Biochemist: How does a binder grip a mostly helical surface where greasy side chains lie among positively charged ones? That is the problem posed by this site on an anti-sigma factor antagonist.

The target: MSQGPRRLLRLETVDGVTVVSFVDTKIVTEEQIQEVGEQLYSLVEDEGHKSLLLNFGNVQYLSSAALGKLINLKKKVAAVKGKLKLCCIHPDLLEVFRITRLDQVFEIYPEEQTALDKF

The starting minibinder: SEDEEEFLRKLYIYIFLKDLFESVAKDFLEDEEDDDDDDDDDDEEIREILEEIIEQIEELEEIFKEFFG

Co-folded model of the target and the binder:
């Protein structure tokens, strides 16, 4: 199995939900964005996770390309009839979701436990 | 000034939205070209997202047109 790319995600399983946290505080470079996207897609396509909670508590910045990967992740999760929720998004990042209207696309919760309760 | 900061913020949002649109559209179009029968609710949601982004871009372009004449 490949170990080449750095691990950019931390995973926990809580009551059947895969909780994904991000190692880096900023996901900015094209290489980071591509690797994060591939690791997220692999959780669904290769590892069979169907209930994903993305915890953004450590993330202070997301680029437009990274948000695009999240939109594509939503499509992939829906294709397997899974559930995708986001939580712990810093207020400055929430504004980015609001201006792009992605706050209407994603289920966003202020805290991890609140999101977990809704699966 | 506050007016200059608000204009620069709108320009930043404009550039951000154009980059977002291109990223999403590229990924979406690469996945679906050959089988065109509609009815996948997931694809329709993505198309609606793209349309909303375009509408926001067009609103900003109108603001810029009024500003520059």
């Amino acid at each position: 199995m490949s170990q080449g790319p750095r691990r950019l995600l931390r995973l926990e399983t809580v009551d059947g939900v895969t909780v994904v946290s991000f190692v880096d505080t900023k996901i900015v470079t094209e290489e980071q964005i591509q690797e994060v996207g591939e690791q997220l897609y692999s959780l669904v396509e290769d590892e069979g996770h169907k209930s994903l909670l993305l915890n953004f508590g450590n993330v202070q910045y997301l680029s437009s390309a990274a948000l695009g990967k999240l939109i594509n992740l939503k499509k992939k999760v829906a294709a397997v009839k899974g559930k995708l929720k986001l939580c712990c998004i810093h207020p400055d990042l929430l504004e980015v979701f609001r201006i792009t209207r992605l706050d209407q696309v994603f289920e966003i919760y202020p805290e991890e436990q609140t999101a977990l309760d809704k699966f | 000034s506050e007016d200059e900061e608000e204009f620069l913020r709108k320009l930043y949002i404009y550039i951000f939205l154009k980059d977002l649109f291109e990223s999403v559209a590229k990924d979406f179009l690469e996945d679906e070209e050959d089988d065109d029968d509609d009815d996948d609710d997931d694809d329709e949601e993505i198309r609606e997202i793209l349309e909303e982004i375009i509408e926001q871009i067009e609103e900003l372009e109108e603001i810029f047109k009024e500003f520059f004449g």

Structural biologist: Every effect on binding here is estimated from modeled structures, and neither structures nor outcomes have been tested experimentally.

Biochemist: The first candidate edits the binder's first helix. Good or bad for binding: Ile13 to Val with Phe16 to Met?

Structural biologist: Bad, by prediction. Both side chains shrink, but neither this candidate nor the start can be placed reliably on the target, so contacts offer no explanation. The start remains the running best.

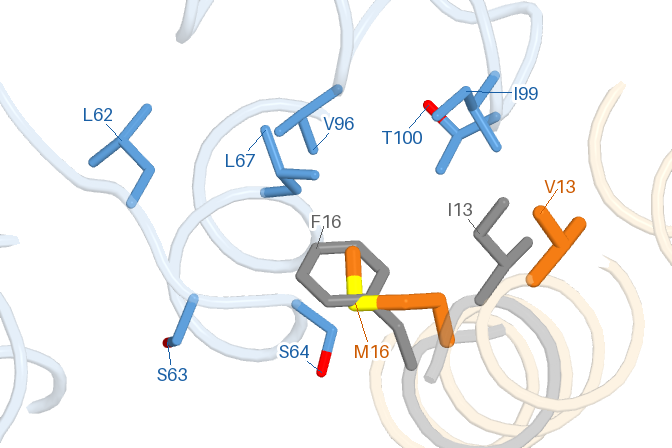
Ile13 to Val and Phe16 to Met, old side chains gray and new ones orange, with target residues including Leu67, Val96 and Ile99 in blue. Only one of the repeated predictions is pictured each time, with dashes for its possible hydrogen bonds; some don't hold up in repeat predictions, and the text doesn't count them.

Biochemist: Pick the word for binding after Asp43 to Glu and Glu52 to Ala, in the second helix: stronger or weaker?

Structural biologist: Neither; it is predicted to be about equal. One acid lengthens and another disappears, the placement stays uncertain, and neither edit is kept.

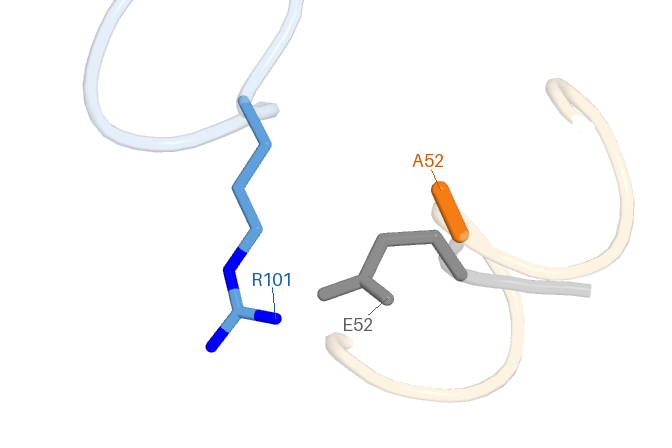
Glu52 to Ala, with target Arg101.

Biochemist: Do Leu20 to Phe and Ile46 to Ala, one in each helix, push affinity up or down?

Structural biologist: Down, in the model, so both are dropped. Without a dependable docking, I can't tell whether the added ring or the trimmed side chain matters.

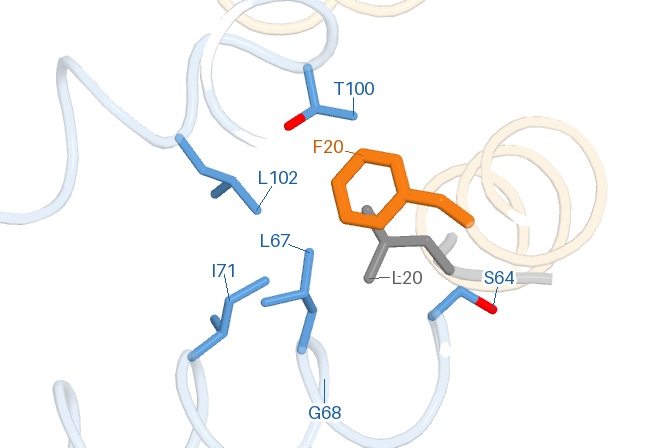
Leu20 to Phe, with target Leu67, Ile71 and Thr100.

Biochemist: With Phe16 to Leu and Ser23 to Asp in the first helix, is the candidate a poorer binder than the running best?

Structural biologist: Yes, it is predicted to be poorer. It loses a ring and gains a charge, but has no trustworthy contacts to interpret. The start stands.

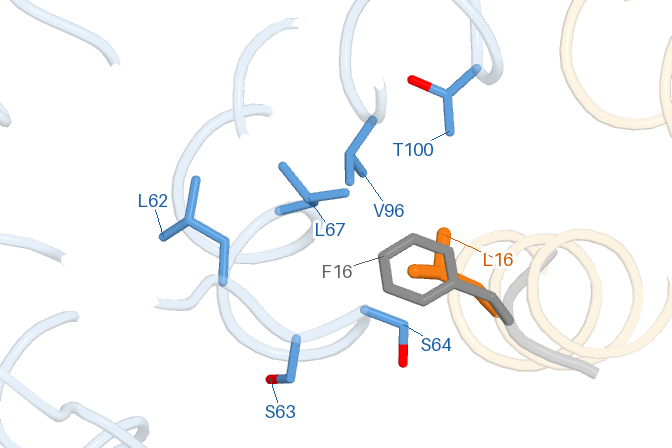
Phe16 to Leu, with target Ser63, Leu67 and Val96.

Biochemist: What are Asp43 to Ala and Ile46 to Ala likely to do to binding?

Structural biologist: Diminish it, the prediction says, so neither is kept. The second helix gives up an acid and hydrophobic bulk, and how it meets the target remains unresolved.

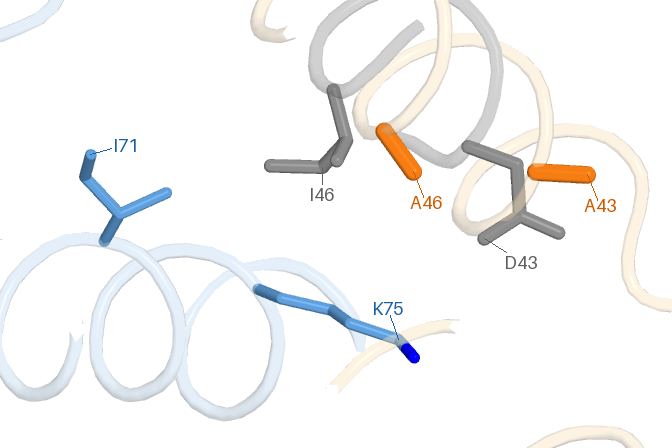
Asp43 to Ala and Ile46 to Ala, with target Ile71 and Lys75.

Biochemist: Should I expect Ile13 to Asn and Ser23 to His to leave binding intact, or change it?

Structural biologist: Expect a change for the better. The binder now takes a definite position, with Asn13 against target Ile99 and His23 against target Ser64 and Ala65. Histidine may reach those small residues where serine cannot, though either edit could be responsible. This becomes the running best.

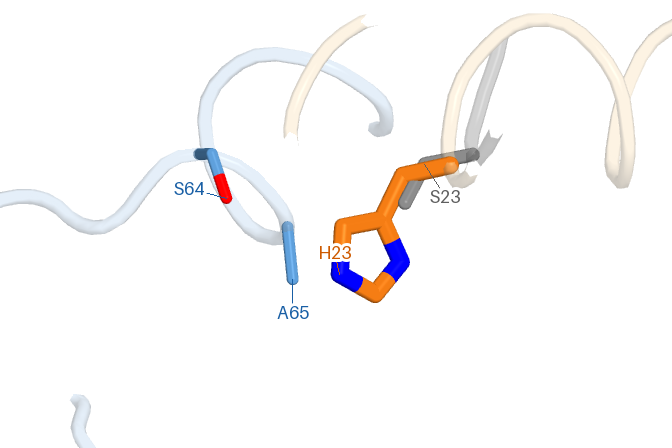
Ser23 to His, with target Ser64 and Ala65.

Biochemist: Good or bad for binding: Tyr14 to Leu with His23 to Asp?

Structural biologist: Bad, as modeled, and both are dropped. The placement becomes uncertain again. Tyr14, in the binder's first helix, has no consistent target contact, so I suspect the loss of the histidine ring from target Ser64 and Ala65.

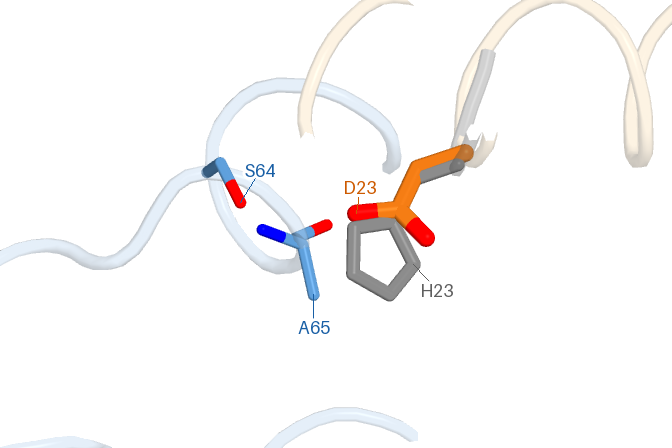
His23 to Asp, with target Ser64 and Ala65.

Biochemist: Stronger or weaker with Gln56 to Ile and Glu58 to Gly, in the second helix?

Structural biologist: Stronger, by prediction, and both carry forward. Gln56 rests against target Arg101; isoleucine keeps that contact and adds target Thr100, plausibly suiting the nonpolar parts of both. Binder position 58 makes no lasting contact either way. Elsewhere, binder Asp42 picks up target Ala78.

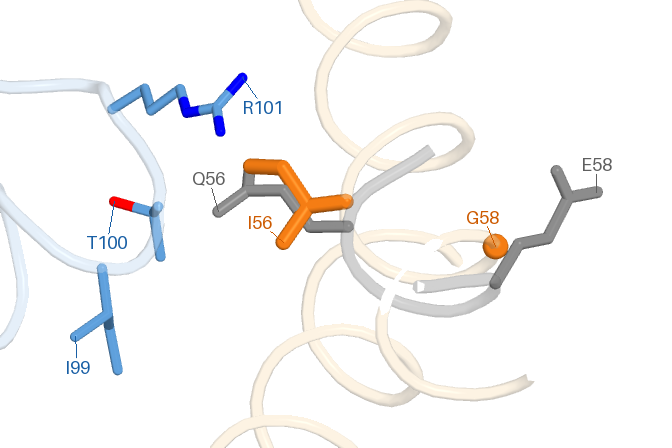
Gln56 to Ile and Glu58 to Gly, with target Ile99, Thr100 and Arg101.

Biochemist: I'd welcome your opinion on whether Asn13 to Ser and His23 to Phe push affinity up or down.

Structural biologist: Sharply down, in the model, so neither stays. Their predecessors touch target Ile99, Ser64 and Ala65, whereas this candidate has no reliable placement. Serine may be too short, or phenylalanine too bulky and nonpolar.

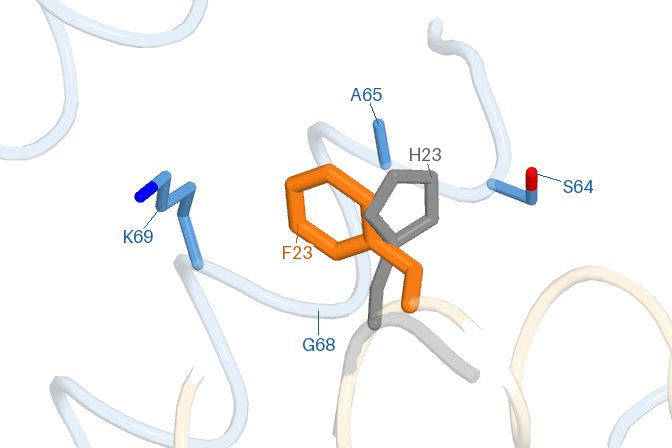
His23 to Phe, with target Ser64, Ala65, Gly68 and Lys69.

Biochemist: Do Asp27 to Leu and Ile56 to Asn make a poorer binder than the running best?

Structural biologist: Yes, poorer by prediction, and both are discarded. In the first helix, Asp27 only grazes target Gly68 and Asn72, while leucine settles against Asn72. Asn56 hydrogen-bonds to the target's Ile99 backbone and retains Arg101 but loses Thr100, and binder Asp42 leaves target Ala78. The hydrogen bond may not repay the lost packing.

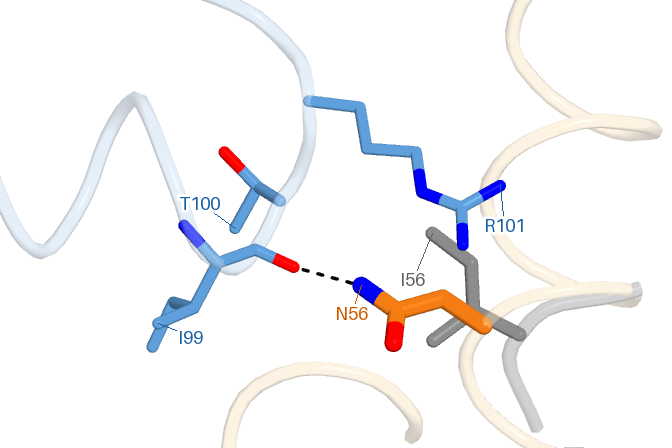
Ile56 to Asn, with target Ile99, Thr100 and Arg101.

Biochemist: What are His23 to Met and Ile56 to Thr likely to do?

Structural biologist: Greatly diminish predicted binding, so the running best stands. The candidate no longer docks convincingly. Losing the ring at target Ser64 and Ala65 along with nonpolar bulk at target Thr100 and Arg101 may loosen both helices at once.

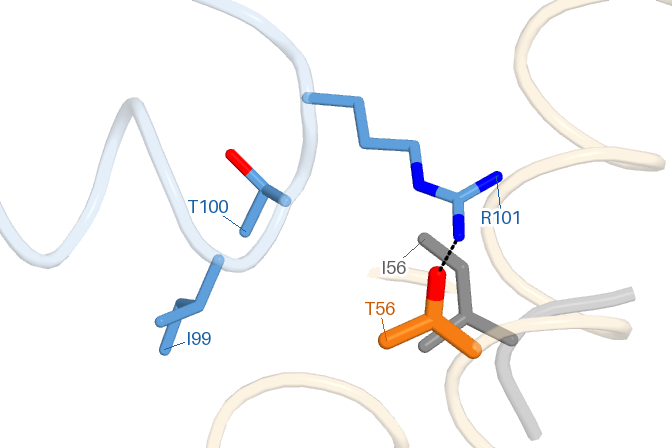
Ile56 to Thr, with target Ile99, Thr100 and Arg101.

Biochemist: Should Asp27 to Ser and Asp43 to Pro leave binding intact, or change it?

Structural biologist: Change it, much for the worse in the model, and neither is kept. No clear binding position survives. Asp27 hardly reaches the target, but Asp43 forms a salt bridge with target Lys75. Proline removes that charge and may distort the second helix, making it my main suspect.

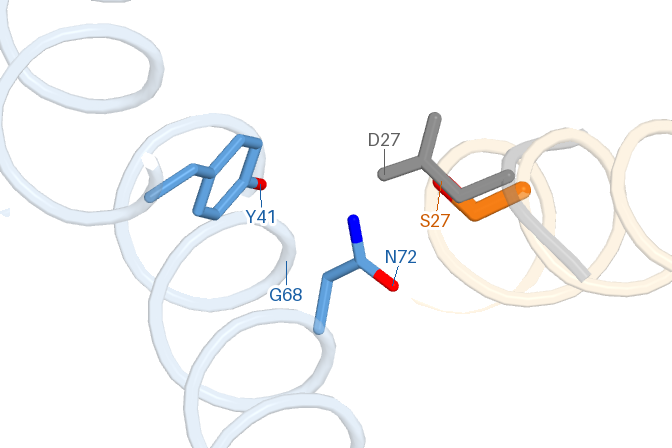
Asp27 to Ser, with target Tyr41, Gly68 and Asn72.

Biochemist: Good or bad: Leu20 to Tyr with Glu45 to Arg?

Structural biologist: Bad for predicted binding, so both go. Tyrosine keeps leucine's contacts with target Leu67 and Thr100 but trades Ser64 for Ile71. In the second helix, Glu45's salt bridge to target Lys74 gives way to an arginine hydrogen bond with the target's Gln104 backbone.

The whole binder shifts, perhaps to fit the ring or separate like charges. Its Phe28 gains target Lys75, its Ile46 replaces its Val24 on target Ile71, and its Asp42 leaves target Ala78 and Ala79 to pair with Lys74. New contacts need not mean a better fit.

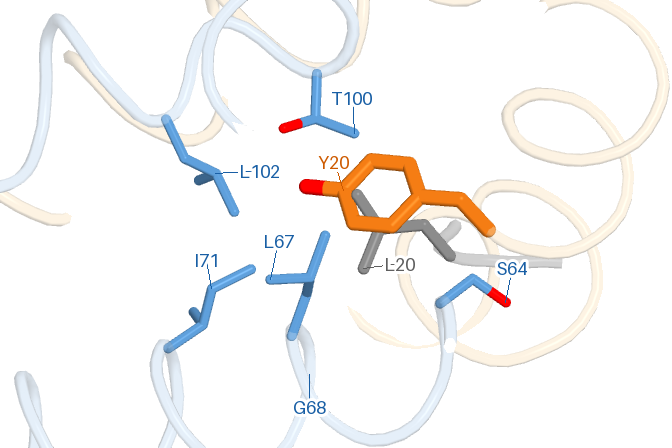
Leu20 to Tyr, with target Ser64, Leu67, Ile71 and Thr100.

Biochemist: Pick the word for Asp42 to Ala with Glu45 to Leu: stronger or weaker?

Structural biologist: Far stronger, by prediction, making this the running best. Ala42 stays against target Lys75 and Ala79, giving up Ala78 and a hydrogen bond to Ala79's backbone. Leu45 loses the salt bridge but still lies against target Lys74, and binder Asp39 gains target Ala79. Lysine has a long hydrocarbon stem, and acids are costly to strip of water, so nonpolar residues may sit more comfortably here. The credit belongs to the pair.

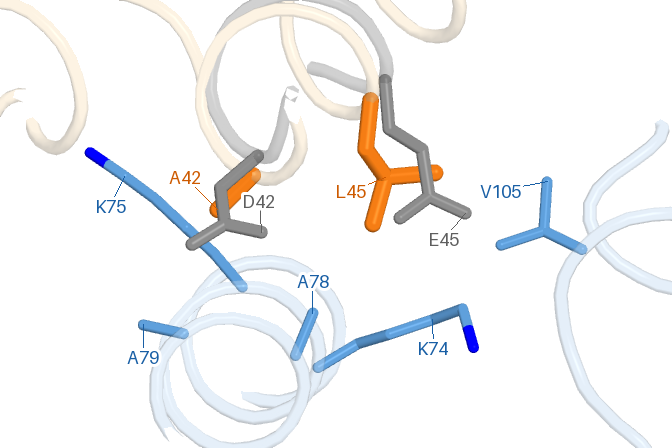
Asp42 to Ala and Glu45 to Leu, with target Lys74, Lys75, Ala78 and Ala79.

Biochemist: Do Glu33 to Arg and Ile46 to Val push affinity up or down?

Structural biologist: Neither direction, the model suggests, and they aren't carried forward. Position 33, in the binder's first helix, has no persistent target contact with either charge, and valine leans on target Lys75 as isoleucine does.

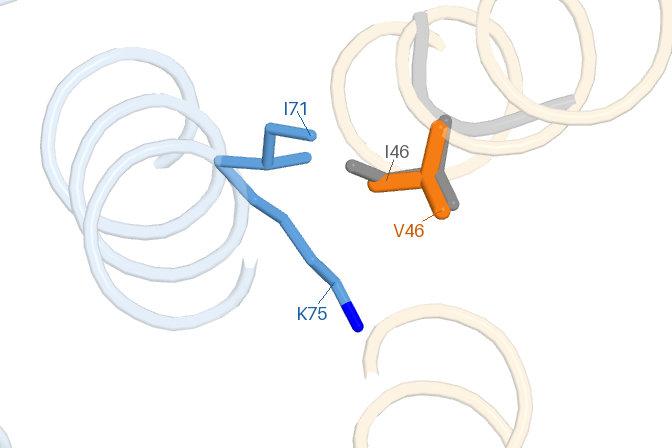
Ile46 to Val, with target Ile71 and Lys75.

Biochemist: Is the candidate with His23 to Ile and Asp41 to Gln a poorer binder?

Structural biologist: Yes, as computed, so the running best holds. Isoleucine meets target Ser64 and Ala65 as histidine does, and position 41 in the binder's second helix only brushes target Lys81 either way. The contacts don't explain the decline.

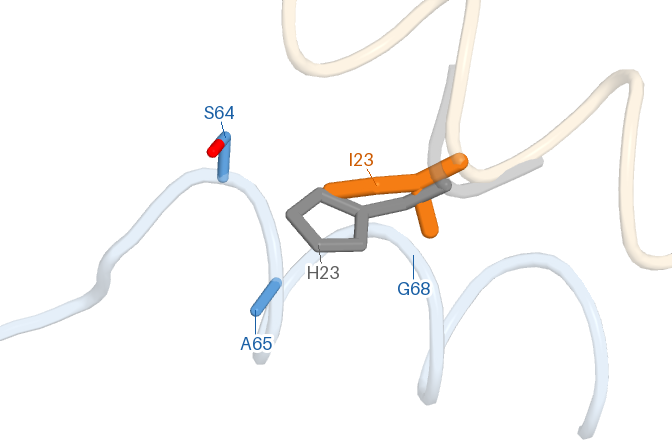
His23 to Ile, with target Ser64, Ala65 and Gly68.

Biochemist: What are Leu45 to Phe and Glu59 to His likely to do to binding?

Structural biologist: Likely diminish it, by prediction, and neither stays. Phenylalanine reaches beyond target Lys74 to Ile71, Lys75 and Val105, but binder Asp39 and Ala42 both lose target Ala79. Farther along the second helix, His59 forfeits glutamate's salt bridge with target Arg101. Crowding, the lost charge pair or both could be responsible.

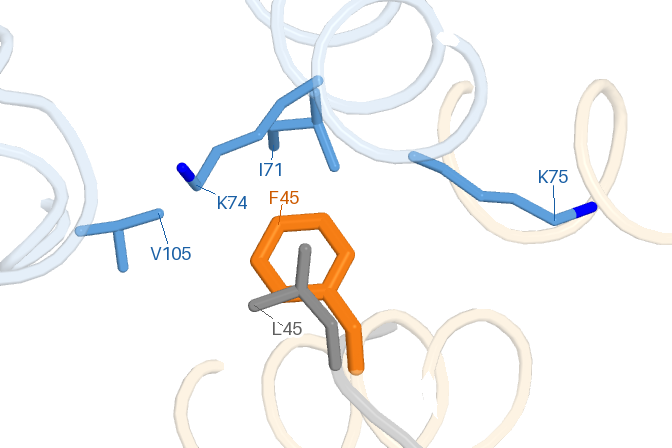
Leu45 to Phe, with target Ile71, Lys74, Lys75 and Val105.

Biochemist: Should I expect Ile53 to Phe and Gly69 to Gln to leave binding intact, or change it?

Structural biologist: Expect a change for the better; both carry forward. Ile53, in the second helix, has no stable target contact, whereas phenylalanine reaches target Ile71, Thr100 and Leu102. Position 69, at the binder's tail, engages nothing consistently before or after, so the ring covering that largely hydrophobic patch is the likelier cause.

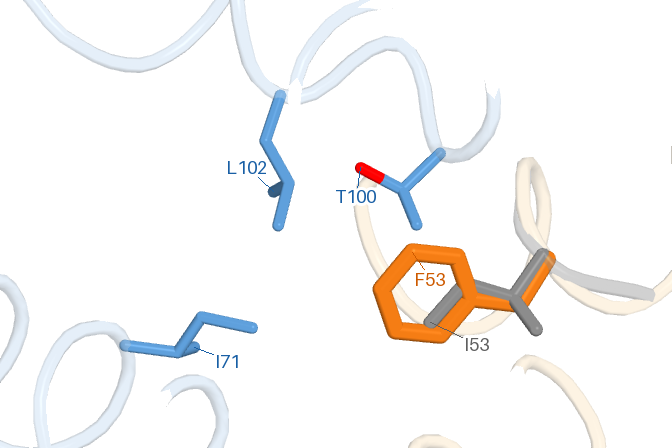
Ile53 to Phe, with target Ile71, Thr100 and Leu102.

Biochemist: Which design comes out best overall?

Structural biologist: That one, with a confidently modeled interface and far better predicted binding than the start. It carries Ile13 to Asn, Ser23 to His, Asp42 to Ala, Glu45 to Leu, Ile53 to Phe, Gln56 to Ile, Glu58 to Gly and Gly69 to Gln.

Its sequence: SEDEEEFLRKLYNYIFLKDLFEHVAKDFLEDEEDDDDDDDDADELIREILEEFIEIIGELEEIFKEFFQ

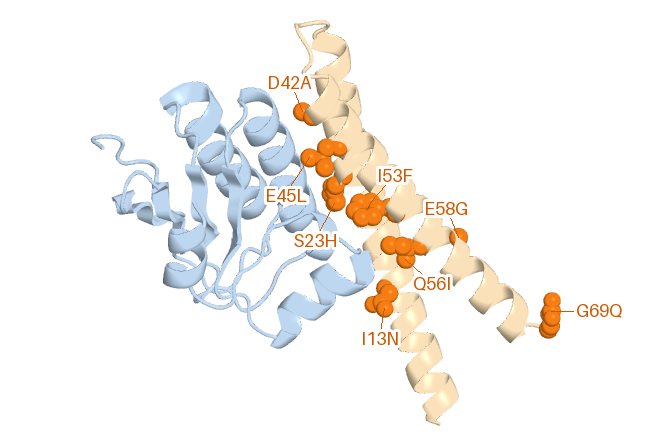
The final complex, target pale blue and binder pale orange, with side chains that differ from the start as orange spheres.

Biochemist: So what does this target want from a binder?

Structural biologist: The predictions favor a hydrophobic center bordered by acids. Binder Phe16, Leu17, Leu20, Val24, Ile49 and Phe53 together cover target Leu67, Ile71, Val96, Thr100, Leu102 and Val105. Around them, binder Asp31 and Asp43 pair with target Lys75, binder Asp39 with target Lys81, and binder Glu52 and Glu59 with target Arg101.

Because the edits come in pairs, individual preferences are inferences. On the binder, the predictions favor asparagine at 13 with histidine at 23, a small side chain at 42 with a medium aliphatic one at 45, isoleucine or valine at 46, an aromatic ring at 53 and isoleucine at 56. They disfavor candidates that replace Phe16 or His23, put large rings at 20 or 45, cut 46 down to alanine, make 56 polar, or remove the acid at 43 or 59. Nor do they favor an acid beside every positive charge: at target Lys74, the preferred design relies on nonpolar packing.